Side-chain swaps in a minibinder against a DUF3783 domain-containing protein

A methionine on a strand of the target, a DUF3783 domain-containing protein from Clostridiaceae, sits at the center of the site, offering a binder both backbone hydrogen bonds and a flexible, nonpolar side chain. The binder here is an 87-residue miniprotein. All structures and binding outcomes described below come from computation, and none has been measured.

Target sequence: MDNNSSMLAYGFSDEENEILNSLCSEGSLKFKIIKNTMANMKVKDIVNGLMIEVYDKEMPEEKAILFNNIEDHKLEELIARIRANKNLGCILAVVTKTSKEWTFKELLRELLREREWYKNNSNKRA

Starting binder sequence: NRERRMAREVQRKREELNRRFPGFSGIEFGIEVEDGDLWIGVHFAPSVTRENKIRFIRGIIEIFKEFDNINLKRAVDFFERYLKELQ

Predicted starting complex, target first:
Amino acid sequence: MDNNSSMLAYGFSDEENEILNSLCSEGSLKFKIIKNTMANMKVKDIVNGLMIEVYDKEMPEEKAILFNNIEDHKLEELIARIRANKNLGCILAVVTKTSKEWTFKELLRELLREREWYKNNSNKRA
Amino acid sequence: NRERRMAREVQRKREELNRRFPGFSGIEFGIEVEDGDLWIGVHFAPSVTRENKIRFIRGIIEIFKEFDNINLKRAVDFFERYLKELQ
């Protein structure tokens, strides 16, 4: 059931990645690191075991975790454990049928744009 | 295993390609299997011309097409998109 379940992490230090990897091992999830050199890869191809690095572009300095094909029960547990660790503050997102078709760069840009929109609209409502 | 042998053969064919085209100096290429994933890396030194980038990428696409492997087919798709951005 969870053989294809994975956590994809971008922008974390080696120490932080060790923590995330341990969480994935406990939950029998595959752990994958997305590097800034992988910006133009489609998310679905990363999930499926292809990692292509091309050293010629820059990406935002952000931390993000993408959850792929994880049952709701497990996902809530993972999120709670991640949020309990202050050093792992980041953007959290679920990979959807739609976003899986995007490049990682496109997905990250959309998540950042969405965060800014809510920030600006939250200020207007306040 | 079978995918590791494929990765080594791709690397060997790419090294043959480099010997035929001295303009590919300054291009680093690697392919390997790690933790069940296929990793492909390309680094272009600043001295590599756009034309030689295109030539190299076309060359590795043709090498990849020699193998019946789903991840190399996905890699062909990736590098074909990369070529469009260069052109």

In the starting model, Leu38, Ile40 and Val42 of the binder's second strand pair with the target backbone at Gly49, the central Met51, Glu53 and Tyr55. Binder Asp37 forms salt bridges with target Lys30 and Lys32, while the binder's third helix covers an adjoining surface that includes target Asp45, Ile52 and Val54. Each mutant is compared with the parent sequence, meaning the best design up to that point.

(1) Tyrosine in place of both Phe44, in a binder loop, and Phe78, in the third helix, increases predicted affinity. Tyr78 lies against target Asn40, Met41, Ile52 and Val54, just as phenylalanine does, and Tyr44 grazes target Val54 from a position that previously has no stable contact. These small differences do not show which swap is responsible. Both enter the parent sequence.

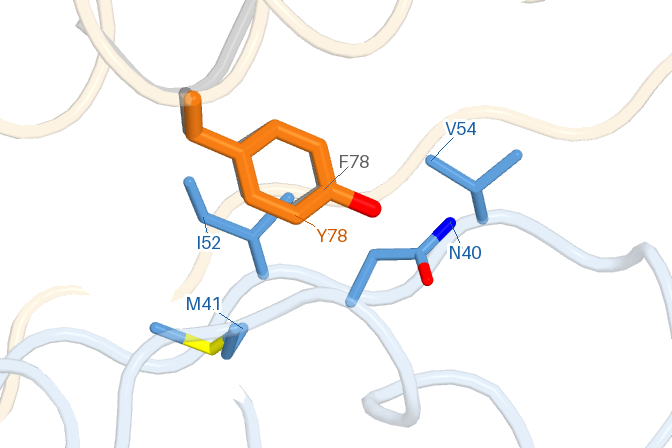
Tyrosine (orange) in place of binder Phe78 (gray), with target Asn40, Met41, Ile52 and Val54 in blue. Each close-up shows one of several predicted models, with close polar atoms joined by dashes; the discussion ignores those that don't recur across predictions.

(2) Histidine in place of Trp39, on the second strand, with serine in place of the binder's loop residue Thr49, scores level with the parent sequence. The smaller ring keeps tryptophan's contact with target Met51 but no longer reaches Glu53, and binder position 49 stays out of the interface. The Glu53 contact appears dispensable. Neither swap is kept.

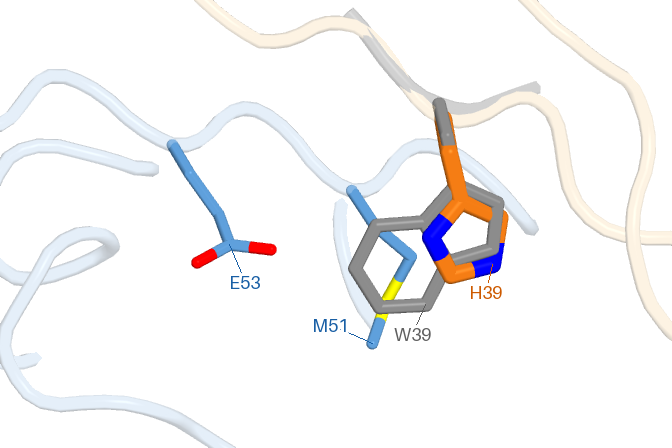
Histidine in place of binder Trp39, beside target Met51 and Glu53.

(3) Phenylalanine in place of Tyr78, a return to the starting residue, leaves predicted affinity about the same. Either ring covers target Asn40, Met41, Ile52 and Val54, and binder Glu85 gains a salt bridge to target Lys57. The hydroxyl therefore seems to contribute little in this background. The parent sequence retains Tyr78.

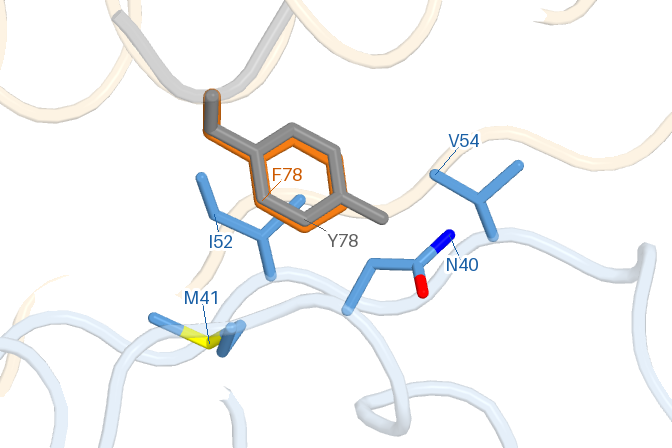
Phenylalanine in place of binder Tyr78, with target Asn40, Met41, Ile52 and Val54.

(4) A mutant with histidine in place of Trp39, isoleucine in place of His43 and phenylalanine in place of Tyr78 is neither favored nor disfavored by the calculation. Isoleucine, in the loop after the second strand, takes over histidine's contact with target Tyr55, and position 78 keeps its neighbors. His39 again falls short of target Glu53, and binder Asp37 loses touch with target Met51. These losses appear tolerable, and the parent sequence stands.

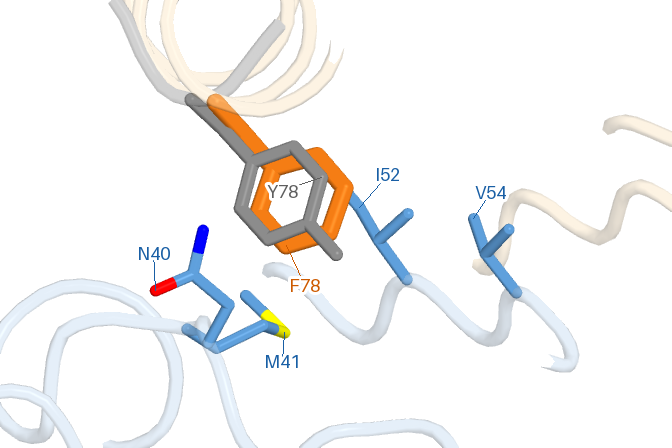
Phenylalanine in place of binder Tyr78, shown among target Asn40, Met41, Ile52 and Val54.

(5) Aspartate in place of Phe21 is expected to make little difference. Neither residue at this binder loop position engages the target consistently. Elsewhere, binder Tyr82 gains a hydrogen bond to target Asp56 and binder Glu85 pairs with target Lys57, without evident benefit. The swap is not carried forward.

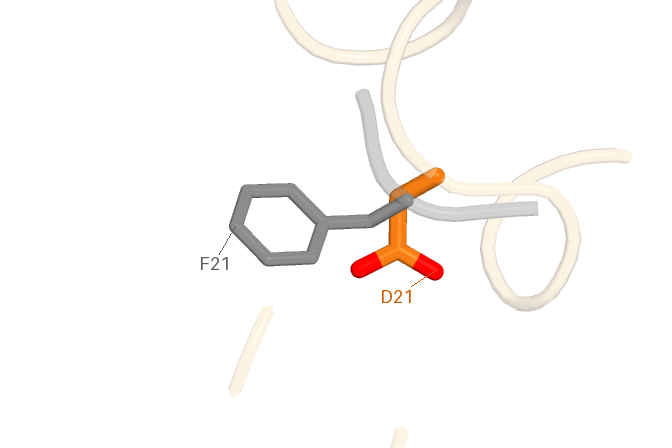
Aspartate in place of binder Phe21, with no target residue near enough to draw.

(6) With leucine in place of Tyr78, predicted affinity holds steady. Leucine still meets target Asn40, Met41 and Ile52 but gives up Val54, while target Asp56 gains a salt bridge from binder Lys53 and a hydrogen bond from binder Tyr82. An aromatic ring thus seems optional here, although the new polar contacts may offset a small loss. Tyr78 stays.

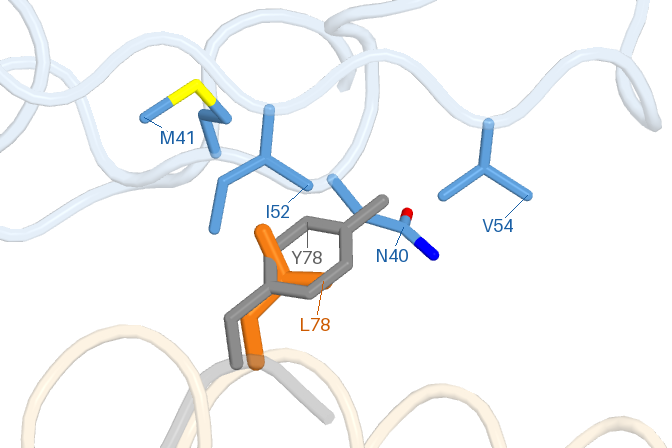
Leucine in place of binder Tyr78, near target Asn40, Met41, Ile52 and Val54.

(7) Serine in place of Leu38, asparagine in place of Gly41 and tyrosine in place of His43 together score on a par with the parent sequence. Ser38 preserves the backbone hydrogen bonds to target Gly49 and Met51 but lacks leucine's contact with Leu50. Asn41, like glycine, only brushes target Glu53, and Tyr43 loses the contact with target Tyr55. The surviving strand pairing may explain this tolerance. None of the swaps is adopted.

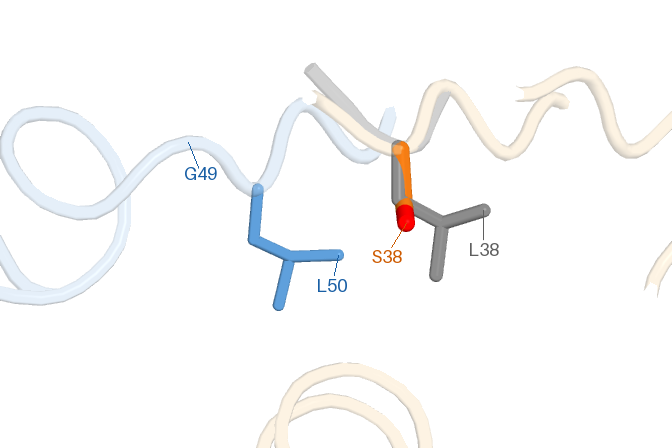
Serine in place of binder Leu38, beside target Gly49 and Leu50.

(8) With alanine in place of Leu38, tyrosine in place of Arg81 and lysine in place of Tyr82, predicted affinity decreases. Ala38 keeps the strand pairing but no longer reaches target Leu50. On the third helix, Tyr81 loses arginine's hydrogen bond to the target Asn40 backbone and its contact with Lys42, while Lys82 gives up tyrosine's contact with target Val54. The salt bridge from binder Asp77 to target Lys42 also disappears. Since mutant 7 tolerates a small residue at position 38, the helix swaps are the likelier cause, though neither is isolated. The parent sequence is unchanged.

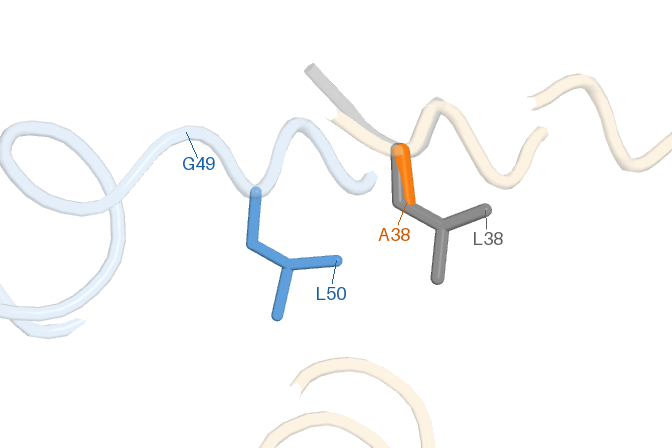
Alanine in place of binder Leu38, with target Gly49 and Leu50.

(9) Histidine in place of Asp37, on the second strand, scores far below the parent sequence. Aspartate's salt bridges to target Lys30 and Lys32 give way to a hydrogen bond with Lys32, and its contact with Met51 is lost. Binder Asn71 also parts from target Leu50. A mostly neutral ring is probably a poor substitute for a negative charge beside these lysines, and Asp37 is retained.

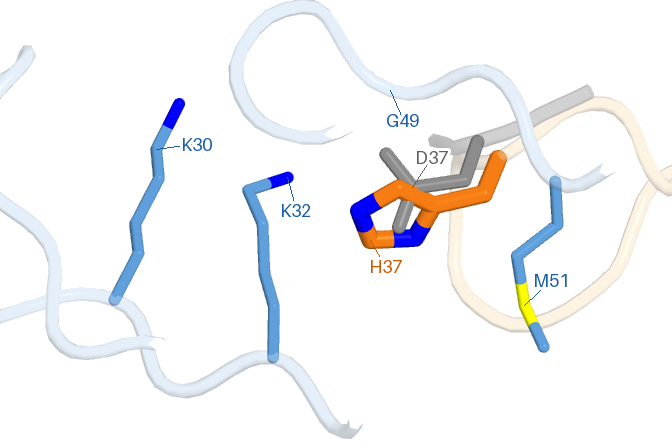
Histidine in place of binder Asp37, with target Lys30, Lys32, Gly49 and Met51.

(10) Lysine in place of His43 is favored by the calculation. Like histidine, it rests against target Tyr55, and binder Trp39 gains a contact with target Lys35. Lysine's long, positively charged side chain may suit the face of the tyrosine ring better than histidine, isoleucine or tyrosine does, although the contacts do not establish this. Lys43 joins the parent sequence.

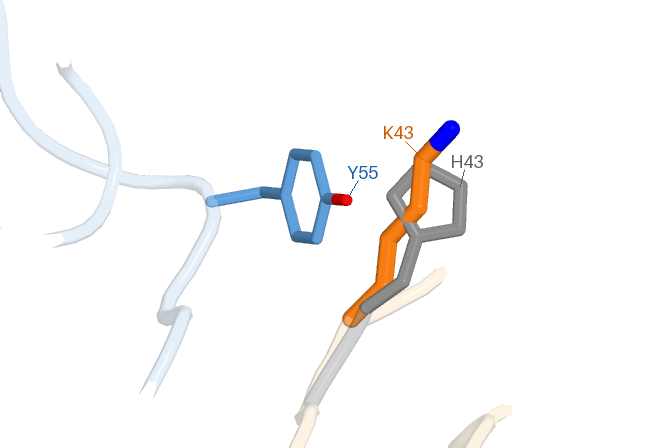
Lysine in place of binder His43, next to target Tyr55.

(11) With proline in place of binder Gly30, phenylalanine in place of Tyr44 and glutamine in place of Arg81, predicted affinity rises. The two loop positions, 30 and 44, make no lasting target contact before or after. Gln81 gives up arginine's hydrogen bond to target Asn40 but also removes a positive charge from beside target Lys42. Binder Asn71 gains a hydrogen bond to the target Asn48 backbone and binder Ala75 meets target Leu50, while binder Val42 loses its backbone bond to target Tyr55. Reduced repulsion and a stiffer loop are both plausible reasons, and all three swaps are carried forward.

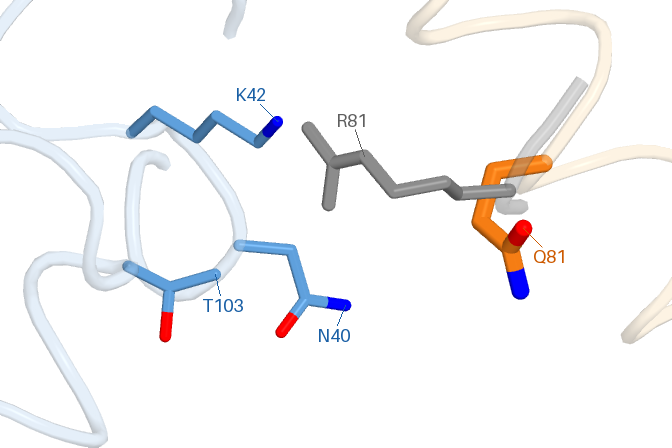
Glutamine in place of binder Arg81, with target Asn40, Lys42 and Thr103.

(12) Glycine in place of Asp37, combined with alanine in place of Tyr82, is expected to hurt severely. Glycine has no side chain to pair with target Lys32 or lean on Met51. Ala82 touches target Val54 and Tyr55 but cannot supply tyrosine's hydrogen bond to Asp56, and binder Trp39 and Lys43 lose contacts as well. Mutant 9 points to the missing aspartate as a likely cause, without excluding a cost at position 82. Both swaps are dropped.

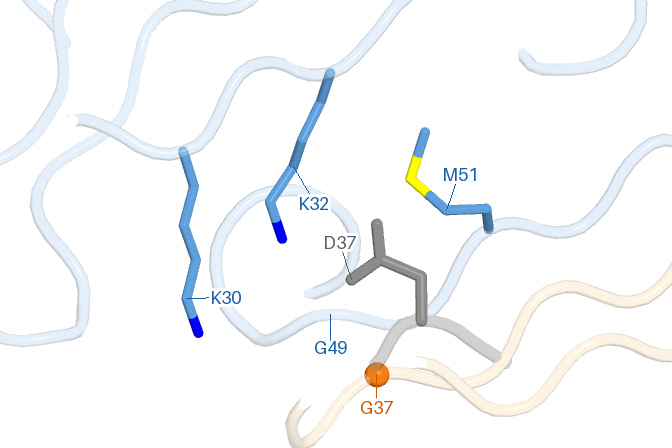
Glycine in place of binder Asp37, near target Lys30, Lys32, Gly49 and Met51.

(13) Glutamate in place of both Asp37 and the binder's second-helix Asn52 scores below the parent sequence. Glu37 keeps the salt bridge to target Lys32 and the contacts with Gly49 and Met51, and binder position 52 remains outside the interface. However, binder Trp39, Asn71 and Ala75 lose their contacts with target Met38, Asn48 and Leu50, respectively, even as binder Val42 regains its bond to target Tyr55. The longer acid may shift the fit, but an effect of Glu52 cannot be excluded. Neither swap is kept.

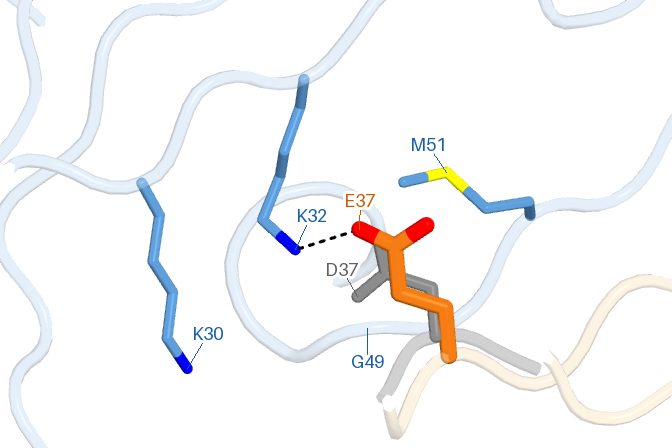
Glutamate in place of binder Asp37, beside target Lys30, Lys32, Gly49 and Met51.

(14) With glutamate in place of Leu38, predicted affinity falls sharply. The backbone bonds to target Gly49 and Met51 persist, but the side-chain contact with Leu50 is lost, and binder Asn71 and Arg74 lose contacts with target Asn48. Serine also gives up Leu50 in mutant 7 at no apparent cost, so the likelier problem is a charged group beside this nonpolar target residue. Leu38 remains.

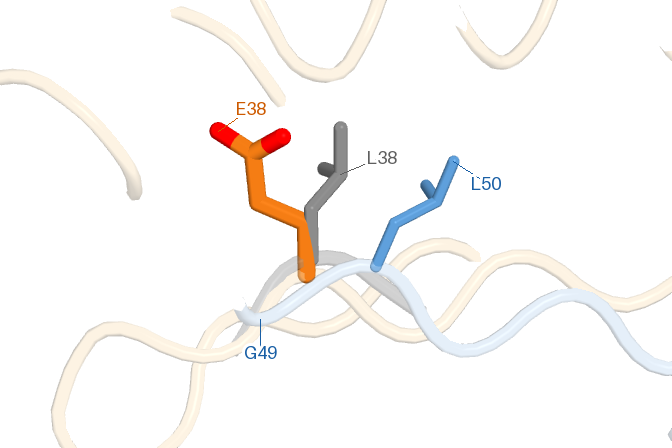
Glutamate in place of binder Leu38, with target Gly49 and Leu50.

(15) Tyrosine in place of Ile40, midway along the pairing strand, is strongly disfavored by the calculation. The backbone still bonds to target Met51 and Glu53, but the side chain no longer sits against Ile52, and binder Asn71 loses its hydrogen bond to target Asn48. The large, polar-tipped ring probably cannot fit the space that isoleucine fills. The parent sequence keeps Ile40.

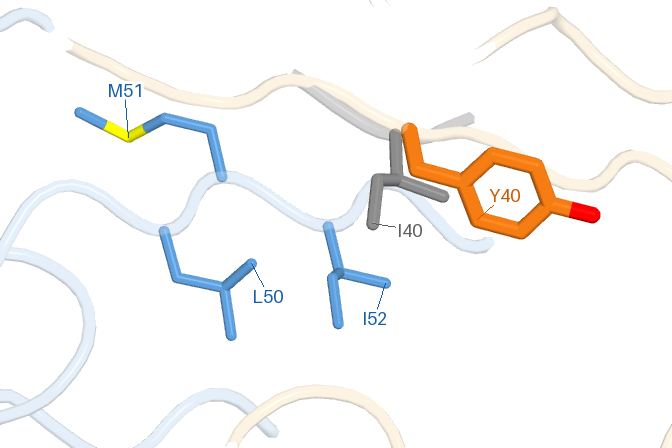
Tyrosine in place of binder Ile40, with target Leu50, Met51 and Ile52.

(16) Aspartate in place of Asn71, glutamine in place of Arg74 and phenylalanine in place of Tyr82, all on the third helix, produce a large decrease in predicted affinity. Asp71 loses the hydrogen bond to the target Asn48 backbone and only skims Leu50. Gln74 still touches target Asp45 but forms no salt bridge, and Phe82 keeps target Val54 without bonding to Asp56. Each swap removes a polar interaction, so the cost cannot be assigned to any one, and none is adopted.

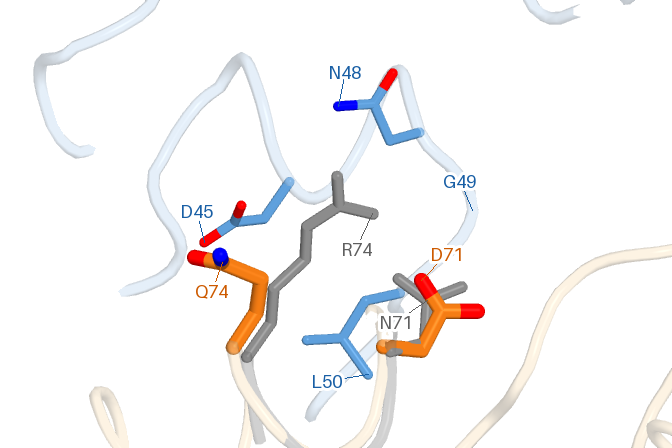
Glutamine in place of binder Arg74 and aspartate in place of binder Asn71, with target Asp45, Asn48, Gly49 and Leu50.

The best design overall is mutant 11, which scores far above the start and has a confidently predicted interface. It carries proline in place of Gly30, lysine in place of His43, tyrosine in place of Phe78 and glutamine in place of Arg81.

Final binder sequence: NRERRMAREVQRKREELNRRFPGFSGIEFPIEVEDGDLWIGVKFAPSVTRENKIRFIRGIIEIFKEFDNINLKRAVDYFEQYLKELQ

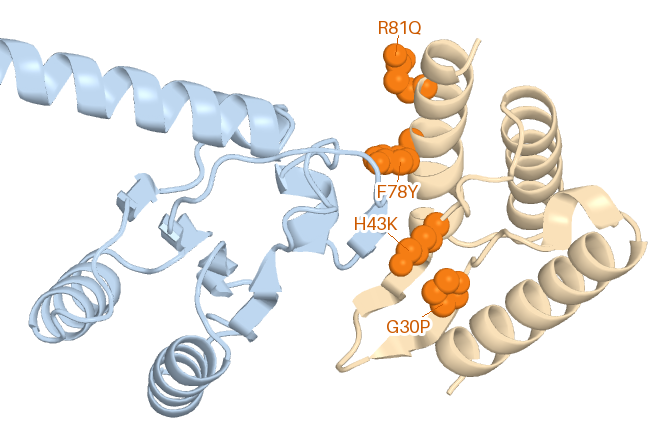
The final complex, with the target in pale blue, the binder in pale orange and the side chains that differ from the start as orange spheres.

Against this target, the predictions favor a binder strand that pairs through positions 38, 40 and 42, with a helix lying alongside. The clearest preferences are for aspartate at binder position 37, facing the target's lysines, and a compact hydrophobic residue such as isoleucine at 40, against target Ile52. They also favor an uncharged residue at 38 and lysine at 43, beside target Tyr55. Binder position 39 accepts tryptophan or histidine, and 78 accepts tyrosine, phenylalanine or leucine.

Combined swaps give less certain support for Asn71, Arg74 and Tyr82 as partners of target Asn48, Asp45 and Asp56, and for neutral glutamine at binder position 81. The calculations argue against removing the acid at 37, introducing one at 38, placing a bulky ring at 40, or stripping the helix of its polar contacts all at once.